# A minibinder for the transketolase N-terminal section

The target is the transketolase N-terminal section (Tk) from Thermococcaceae.

Target sequence: MSEVVKPQGKLMAMLSPVSNFHLESSETCLSILAAVLRRKGEKDVVILSKGHSAPAFYVMLHEMGLLSDEELYSFADIDGLPSHVMRGLPFIEVSSGSLGQGLSVANGIALAKRIDGEEGRIYVILGDGELDEGQVWEAAMTAAHHRLENVIAIVDRNYFQLTGKTEEILNKEPIAEKWRAFGWEVIEVPNREEEIEKALERAEEIKGRPKVVIVRWEG

Starting binder: MKSIKEQAEELAEELLRTSPVEAIFTALGVLIQAKKSEKGREFYRELIKAIRERLDERERELREA

The predicted pose of the binder on its target:
Amino acid sequence: MSEVVKPQGKLMAMLSPVSNFHLESSETCLSILAAVLRRKGEKDVVILSKGHSAPAFYVMLHEMGLLSDEELYSFADIDGLPSHVMRGLPFIEVSSGSLGQGLSVANGIALAKRIDGEEGRIYVILGDGELDEGQVWEAAMTAAHHRLENVIAIVDRNYFQLTGKTEEILNKEPIAEKWRAFGWEVIEVPNREEEIEKALERAEEIKGRPKVVIVRWEG
Amino acid sequence: MKSIKEQAEELAEELLRTSPVEAIFTALGVLIQAKKSEKGREFYRELIKAIRERLDERERELREA
């Protein structure tokens, strides 16, 4: 196609040269990103903790006018640091991909909003491979302890991570029961944009605890 | 009602009981939000100060043991 005018078409064209694992991870993330960005208000924050999806996230933000040309060009520079494009849009890029630091960052943002008396939700998109990281569960305890009801995690359960299929690396099930044990409200949905958006709406109305939306890839 | 300083000190203590990594990345989140307000900047400054003070105390205790 000689013309890439629609954001999804341009994004798919830009991602098609990557390996099947990278492409599939980015594809499952697109529905999540679309649903989250449709729900996102002015005071809301989005954190993409999935390292391999960072380019897709920045391109999508740029297409939606949430990232300037200057910010995008800074990220596209191979010498660029993620912090150079963090003007009002927090993002943590970790060298090993699935390190789980994004939820800790989300907790800090939520705690600071509480100090400010500022409304706003923090959406944190996690890869299912990140659930291998103990830091995710440390952050989950912190969020529940502080009753951070404006923290909404979204787990992209696509069954792939950098080193292979996730269950060939470390069994992660039962994911929902683990989050519930850590004091979180859990909603499970298939990877369909409309279902994800409905789940986010439900999560946004629950008070007194953080929430996780587990998005399961159906193949 | 707890002051911003008291809240930051309690948070620093709680986070460091979990791990220094949790404390650092939580503080980064506070910094990101803090740039928007004076209360947020005070919270960040007090949080970082409290984290550093507690880590310095632990280092001194290890050297003196």
């Amino acid at each position: 196609m000689s013309e890439v005018v629609k954001p999804q078409g341009k994004l798919m064209a830009m991602l098609s040269p990557v390996s099947n694992f990278h492409l599939e991870s980015s594809e499952t993330c697109l529905s999540i990103l679309a649903a989250v960005l449709r729900r996102k208000g002015e005071k809301d924050v989005v954190i993409l903790s999935k390292g391999h999806s960072a380019p897709a996230f920045y391109v999508m933000l740029h297409e939606m006018g949430l990232l300037s040309d200057e910010e995008l060009y800074s990220f596209a520079d191979i010498d660029g640091l993620p912090s150079h494009v963090m003007r009002g849009l927090p993002f943590i890029e970790v060298s090993s991909g699935s390190l789980g630091q994004g939820l800790s960052v989300a907790n800090g943002i939520a705690l600071a909003k509480r100090i400010d008396g500022e409304e706003g939700r923090i959406y944190v998109i996690l890869g299912d491979g990140e659930l291998d990281e103990g830091q995710v569960w440390e952050a989950a305890m912190t969020a529940a302890h502080h009753r951070l009801e404006n923290v909404i995690a979204i787990v992209d359960r696509n069954y792939f991570q950098l080193t292979g299929k996730t269950e060939e690396i470390l069994n992660k099930e039962p994911i929902a029961e683990k989050w519930r044990a850590f004091g979180w409200e859990v909603i499970e949905v298939p990877n369909r944009e409309e279902e994800i958006e409905k789940a986010l709406e439900r999560a946004e109305e629950i008070k007194g605890r953080p929430k996780v939306v587990i998005v399961r890839w159906e193949g | 009602m707890k002051s911003i300083k008291e809240q930051a000190e309690e948070l620093a203590e709680e986070l460091l009981r979990t791990s220094p990594v949790e404390a650092i990345f939580t503080a980064l989140g506070v910094l990101i939000q803090a740039k928007k307000s004076e209360k947020g900047r005070e919270f960040y400054r007090e949080l970082i100060k409290a984290i550093r003070e507690r880590l310095d105390e632990r280092e001194r205790e290890l050297r003196e043991a």

All structures and binding outcomes described here are computed predictions, not measurements.

## The second helix and the following loop

Trial 1 combines the binder swaps G29I and S37Y, and predicted affinity is far lower. Gly29, in the second helix, lies just within reach of target Val105, Gly108 and Ile109, while Ser37, in the loop, hydrogen-bonds to target Asp116. The variant cannot be placed reliably on the target. Crowding by isoleucine and loss of the serine bond are both plausible causes.

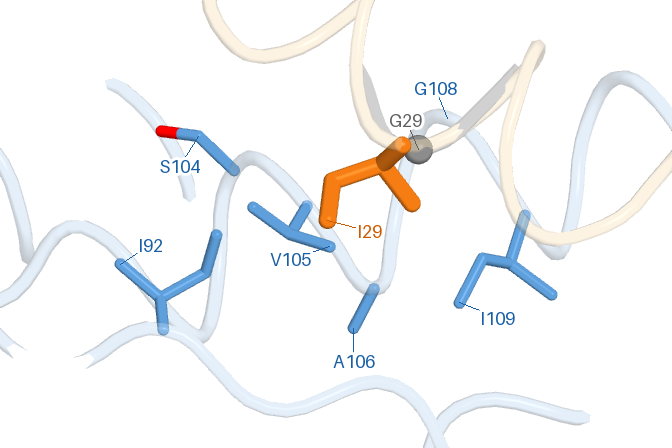
G29I is laid onto the earlier pose near target Val105, Gly108 and Ile109, with the old residue gray, the new one orange and target residues blue. In every panel, a dashed line is a polar contact in that particular model; the discussion ignores those that don't recur across predictions.

Trial 2, G29N with Q33D, is predicted to impair binding severely, again leaving the pose uncertain. Binder Gln33 normally rests against target Ile109, Ala112 and Lys113 and hydrogen-bonds to Asp116 and Glu118. Aspartate is shorter and could repel those acids. Both trials also enlarge Gly29, which suggests that space there is limited, although neither isolates that swap.

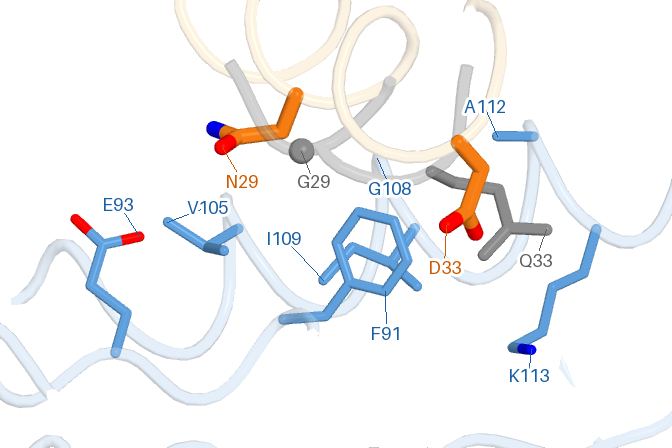
Q33D and G29N are shown with target Val105, Gly108, Ile109, Ala112 and Lys113.

## The first helix and the central contact surface

With L11Q, trial 3 is predicted to bind more weakly than the starting design, still the current lead. Leu11, in the binder's first helix, meets target Leu111. Glutamine keeps that contact and adds a hydrogen bond to target His146, but binder Phe43 loses target Ala112. The new bond may not repay the cost of stripping water from an amide beside a nonpolar partner.

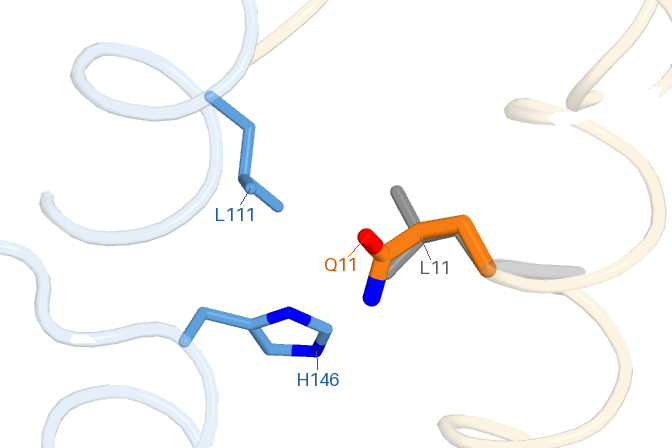
L11Q is shown with target Leu111 and His146.

Trial 4, V21G, leaves predicted affinity about the same. Valine and glycine alike only graze target Gln135 from the start of the binder's second helix, so the valine side chain appears to contribute little.

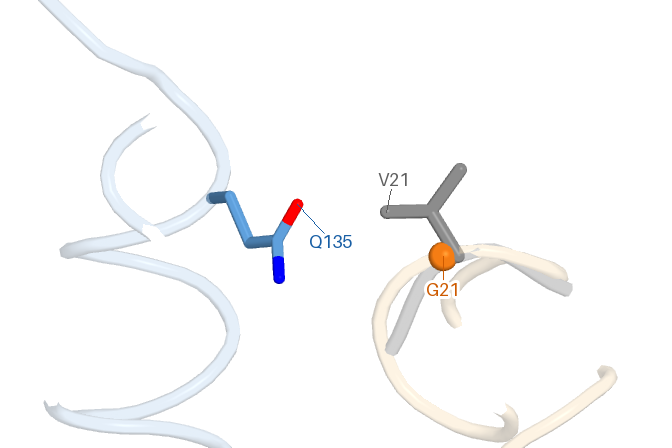
V21G is shown beside target Gln135.

Trial 5 pairs F25Q with G40H, and predicted affinity is lower. In the binder's second helix, Phe25 covers target Gln101 and Val105, whereas glutamine keeps only Gln101. In the third helix, Gly40 offers a backbone hydrogen bond to target Asp116; histidine lies against Ala112 and Asp116, hydrogen-bonding to Asp116 and the Ala112 backbone. Binder Gln33 loses its bond to target Glu118, and binder Lys35 approaches the similarly charged target Arg87. Losing the aromatic ring may outweigh the added contacts, but the swaps cannot be separated.

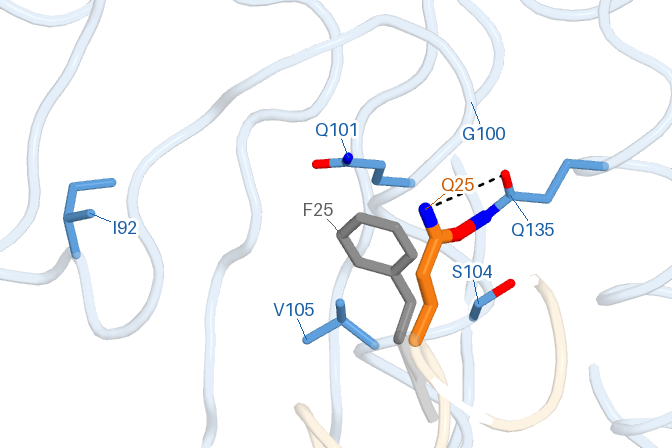
F25Q is shown with target Gln101, Ser104 and Val105.

In trial 6, L15N is predicted to impair binding. Either side chain, in the binder's first helix, merely brushes target Thr142, and binder Lys35 again nears target Arg87. The local contacts do not explain the loss, though asparagine is generally a poorer helix former than leucine.

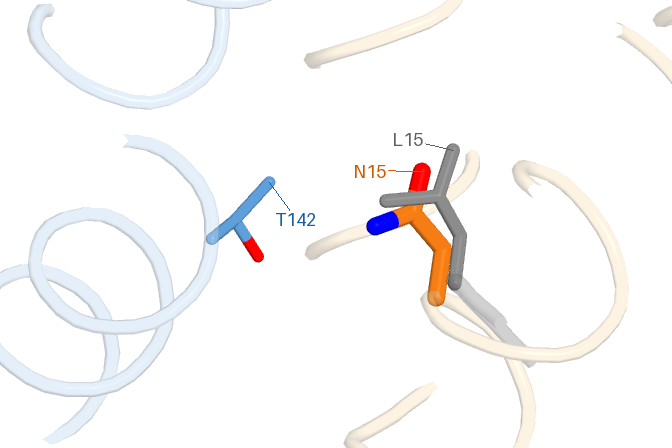
L15N is shown beside target Thr142.

Trial 7 makes E22V and F43L, giving a variant predicted to bind more weakly. Binder Glu22, in the second helix, hydrogen-bonds to target Ser104 and Thr142 and touches Ala139, while sitting near the negative Glu138. Valine contacts only Glu138. In the third helix, Phe43 spans target Leu111, Ala112 and Ile115, but leucine misses Leu111. Binder Val30 also loses target Ala112. Either smaller side chain may leave too much surface uncovered.

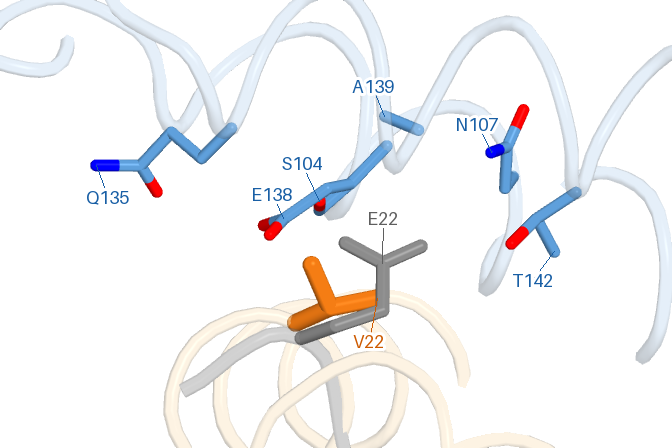
E22V is shown with target Ser104, Glu138, Ala139 and Thr142.

For Q33L with A34D, trial 8, predicted affinity is lower. Leucine retains target Ile109 but gives up the other contacts of binder Gln33, including the hydrogen bonds to Asp116 and Glu118. Binder Val30 and Phe43 both lose target Ala112. Position 34 has no lasting target contact before or after, although aspartate could unsettle the second helix.

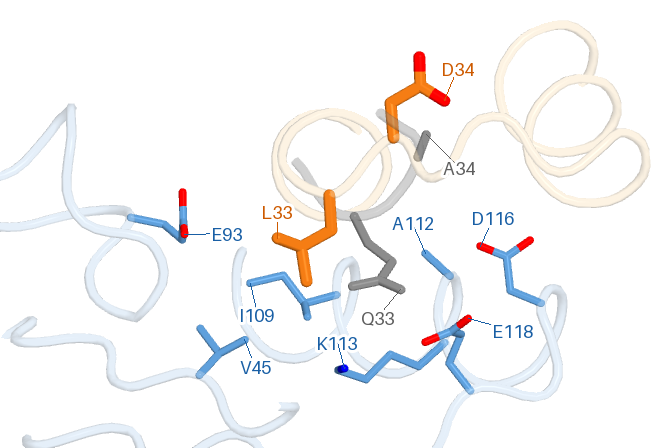
Q33L and A34D are shown with target Ile109, Ala112, Lys113, Asp116 and Glu118.

Trial 9, F25M with V30A, is predicted to bind more weakly. Methionine keeps target Gln101 but loses Val105. Binder Val30 sits against target Gly108 and Ala112, which alanine scarcely reaches, and binder Gln33 loses target Ile109. Small target residues leave a hollow, and alanine may be too short to fill it.

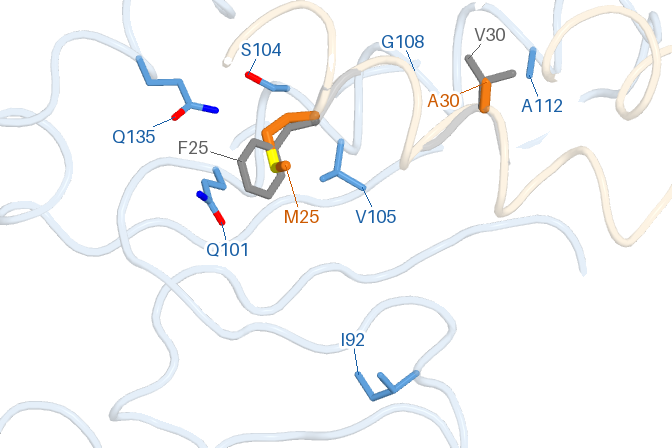
F25M and V30A are shown with target Gln101, Val105, Gly108 and Ala112.

## Around target Asp116, Glu118 and Glu138

Trial 10 combines V21E with G40R, and predicted affinity is higher. Binder Glu21, like valine, hardly reaches target Gln135. Where Gly40 offers just a backbone bond, Arg40 forms salt bridges with target Asp116 and Glu118, lies against both and Ala112, and hydrogen-bonds to the Ala112 backbone. In exchange, binder Val30 loses target Ala112, and binder Gln33 loses target Lys113 and Glu118. A long cation suits this pair of acids and is the likelier source of the gain, though it is not tested alone. Both swaps enter the current lead.

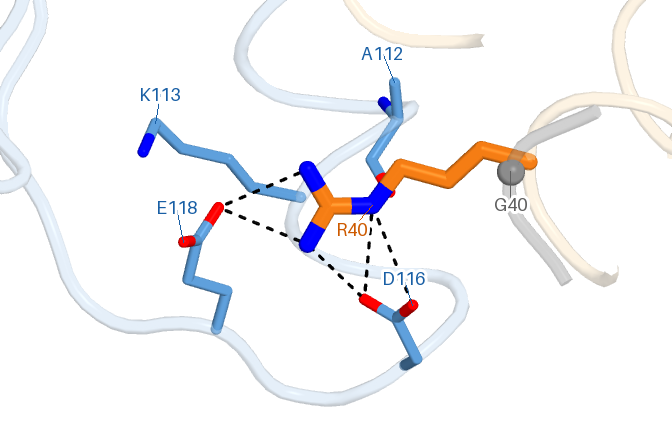
G40R is shown with target Ala112, Lys113, Asp116 and Glu118.

In trial 11, E22L is predicted to improve binding and is carried forward. Leucine forfeits the hydrogen bonds to target Ser104 and Thr142 but keeps contact with Glu138 and Ala139, while binder Glu14 gains contact with target His146. The likely benefit is relief of repulsion from Glu138 with packing preserved. The shorter valine of trial 7 also removes the charge, but it misses Ala139 and comes with another swap.

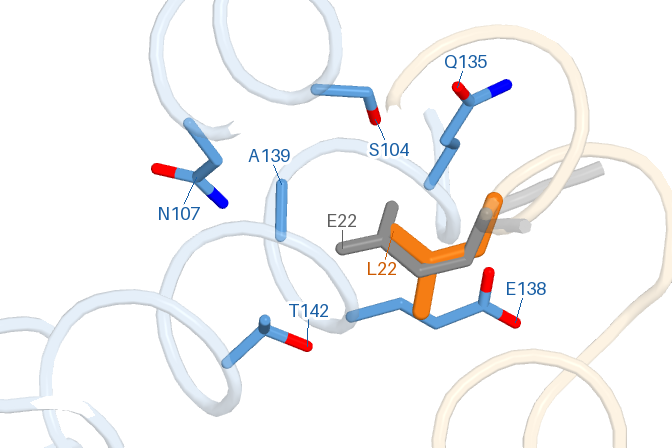
E22L is shown with target Ser104, Glu138, Ala139 and Thr142.

Trial 12, S37K, is predicted to bind more weakly than the current lead. The binder's loop trades a hydrogen bond to target Asp116 for a salt bridge with Glu118. Binder Lys39 and Arg40 gain contacts with target Ile115 and Lys113 respectively, but binder Phe43 loses target Ala112. With Arg40 already engaging both acids, another cation may be worth less than the serine bond.

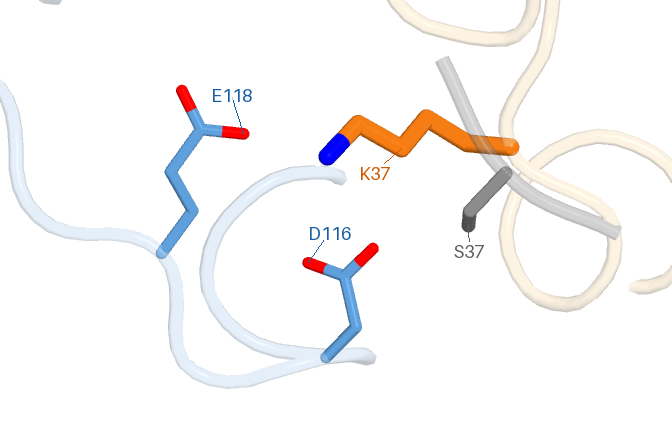
S37K is shown with target Asp116 and Glu118.

With L22K in trial 13, predicted affinity is lower. Lysine touches target Glu138 and hydrogen-bonds to Thr142, but loses Ala139 and forms no salt bridge. In the first helix, binder Glu14 shifts its packing from target His146 to Thr142, and binder Leu11 meets His146. This site seems to prefer a fitting nonpolar side chain to either charge.

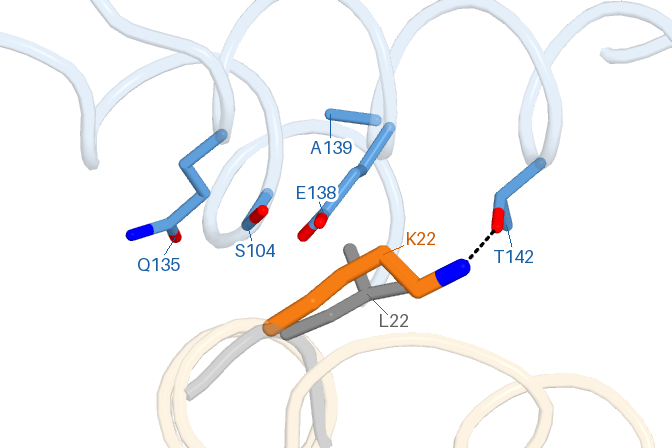
L22K is shown with target Glu138, Ala139 and Thr142.

## The surfaces at target Val105 and Leu111

Trial 14, F25Y, makes no appreciable difference to predicted affinity, and the current lead keeps Phe25. Tyrosine covers target Gln101 and Val105 just as phenylalanine does, suggesting that the ring matters and the hydroxyl is simply tolerated.

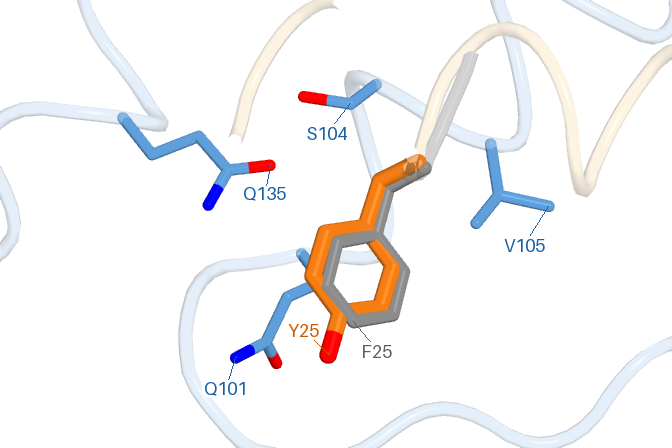
F25Y is shown with target Gln101, Ser104, Val105 and Gln135.

Trial 15 joins F25I to R40L and is predicted to bind far more weakly. Binder Ile25 contacts target Gln101 and Ser104 but loses Val105. Binder Leu40 rests on target Ala112, Ile115 and Asp116, without arginine's salt bridges or its bond to the backbone. Binder Phe43 loses target Leu111 and Ala112, although binder Lys39 gains packing and a backbone bond at target Ile115. Losing the ring and losing the charge may both contribute.

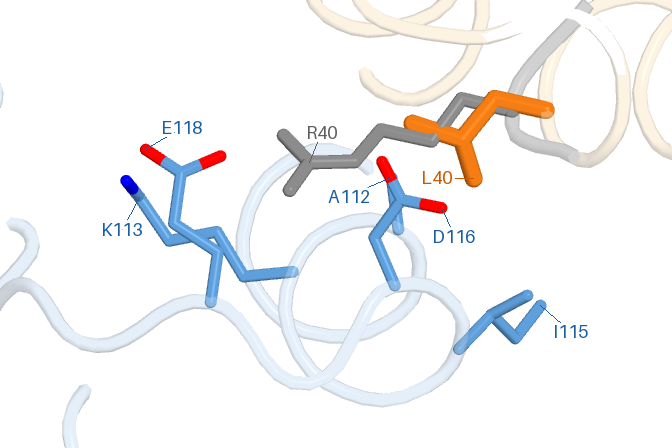
R40L is shown with target Ala112, Ile115, Asp116 and Glu118.

In trial 16, L11I and F43W together are predicted to impair binding. Binder Ile11 meets target His146 instead of Leu111, and binder Trp43 keeps target Ala112 and Ile115 but also misses Leu111. Binder Lys39 again engages target Ile115, apparently without making up for Leu111 losing both partners.

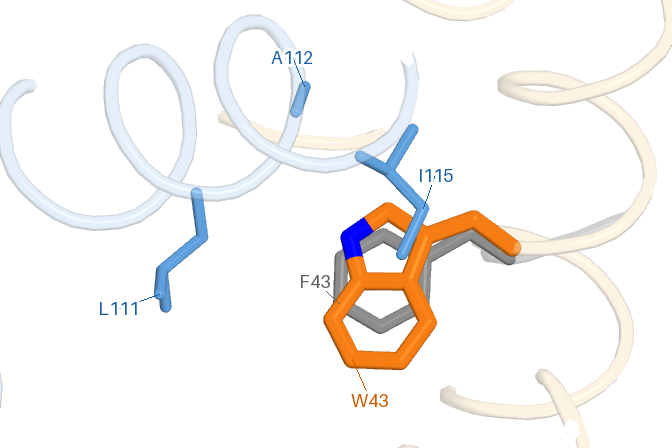
F43W is shown with target Leu111, Ala112 and Ile115.

Trial 17, I32M, leaves predicted affinity essentially unchanged and is not kept. Ile32, in the binder's second helix, contacts target Val94, whereas methionine only skims Val105 and Ile109. The Val94 contact therefore seems dispensable.

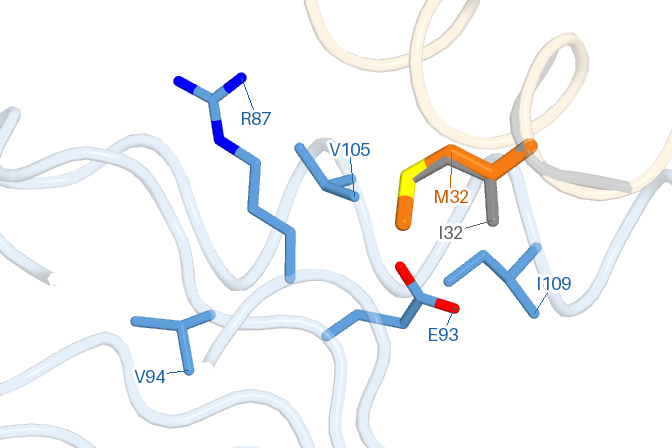
I32M is shown with target Val94, Val105 and Ile109.

## The whole interface

The best design is that of trial 11, which carries V21E, E22L and G40R. It has a confidently modelled interface and is predicted to bind far more tightly than the starting design.

Final binder: MKSIKEQAEELAEELLRTSPELAIFTALGVLIQAKKSEKRREFYRELIKAIRERLDERERELREA

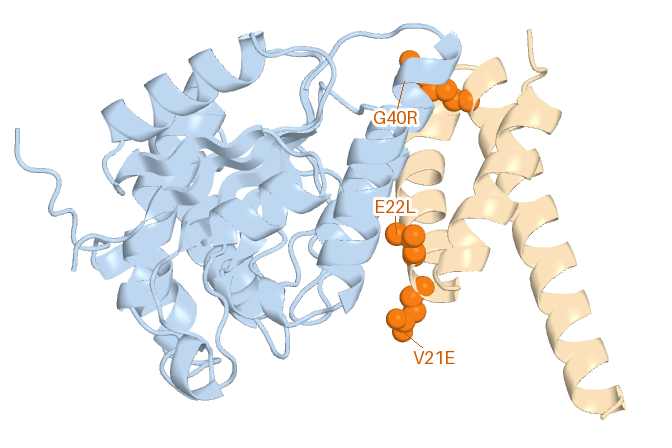
The final complex shows the target in pale blue and the binder in pale orange, with the V21E, E22L and G40R side chains as orange spheres.

The predictions favor a binder that covers the target's nonpolar helical surface and meets its acidic patch with polar groups. The cover comes from binder Leu11 and Phe43 at target Leu111, phenylalanine or tyrosine at position 25 over target Gln101 and Val105, Val30 at target Gly108, and Gln33 along target Ile109 and Ala112. Position 22 does best with leucine, despite the neighboring charge of target Glu138. At target Asp116 and Glu118, the favored partner is Arg40, supported by Ser37's hydrogen bond to Asp116. Binder positions 21 and 32 appear tolerant.

The predictions disfavor amide side chains at binder positions 11 and 15, either charge at 22, and lysine at 37. On the less certain evidence of paired swaps, they also argue against enlarging Gly29, shrinking Val30, removing the ring at 25, or replacing Gln33, Arg40 or Phe43.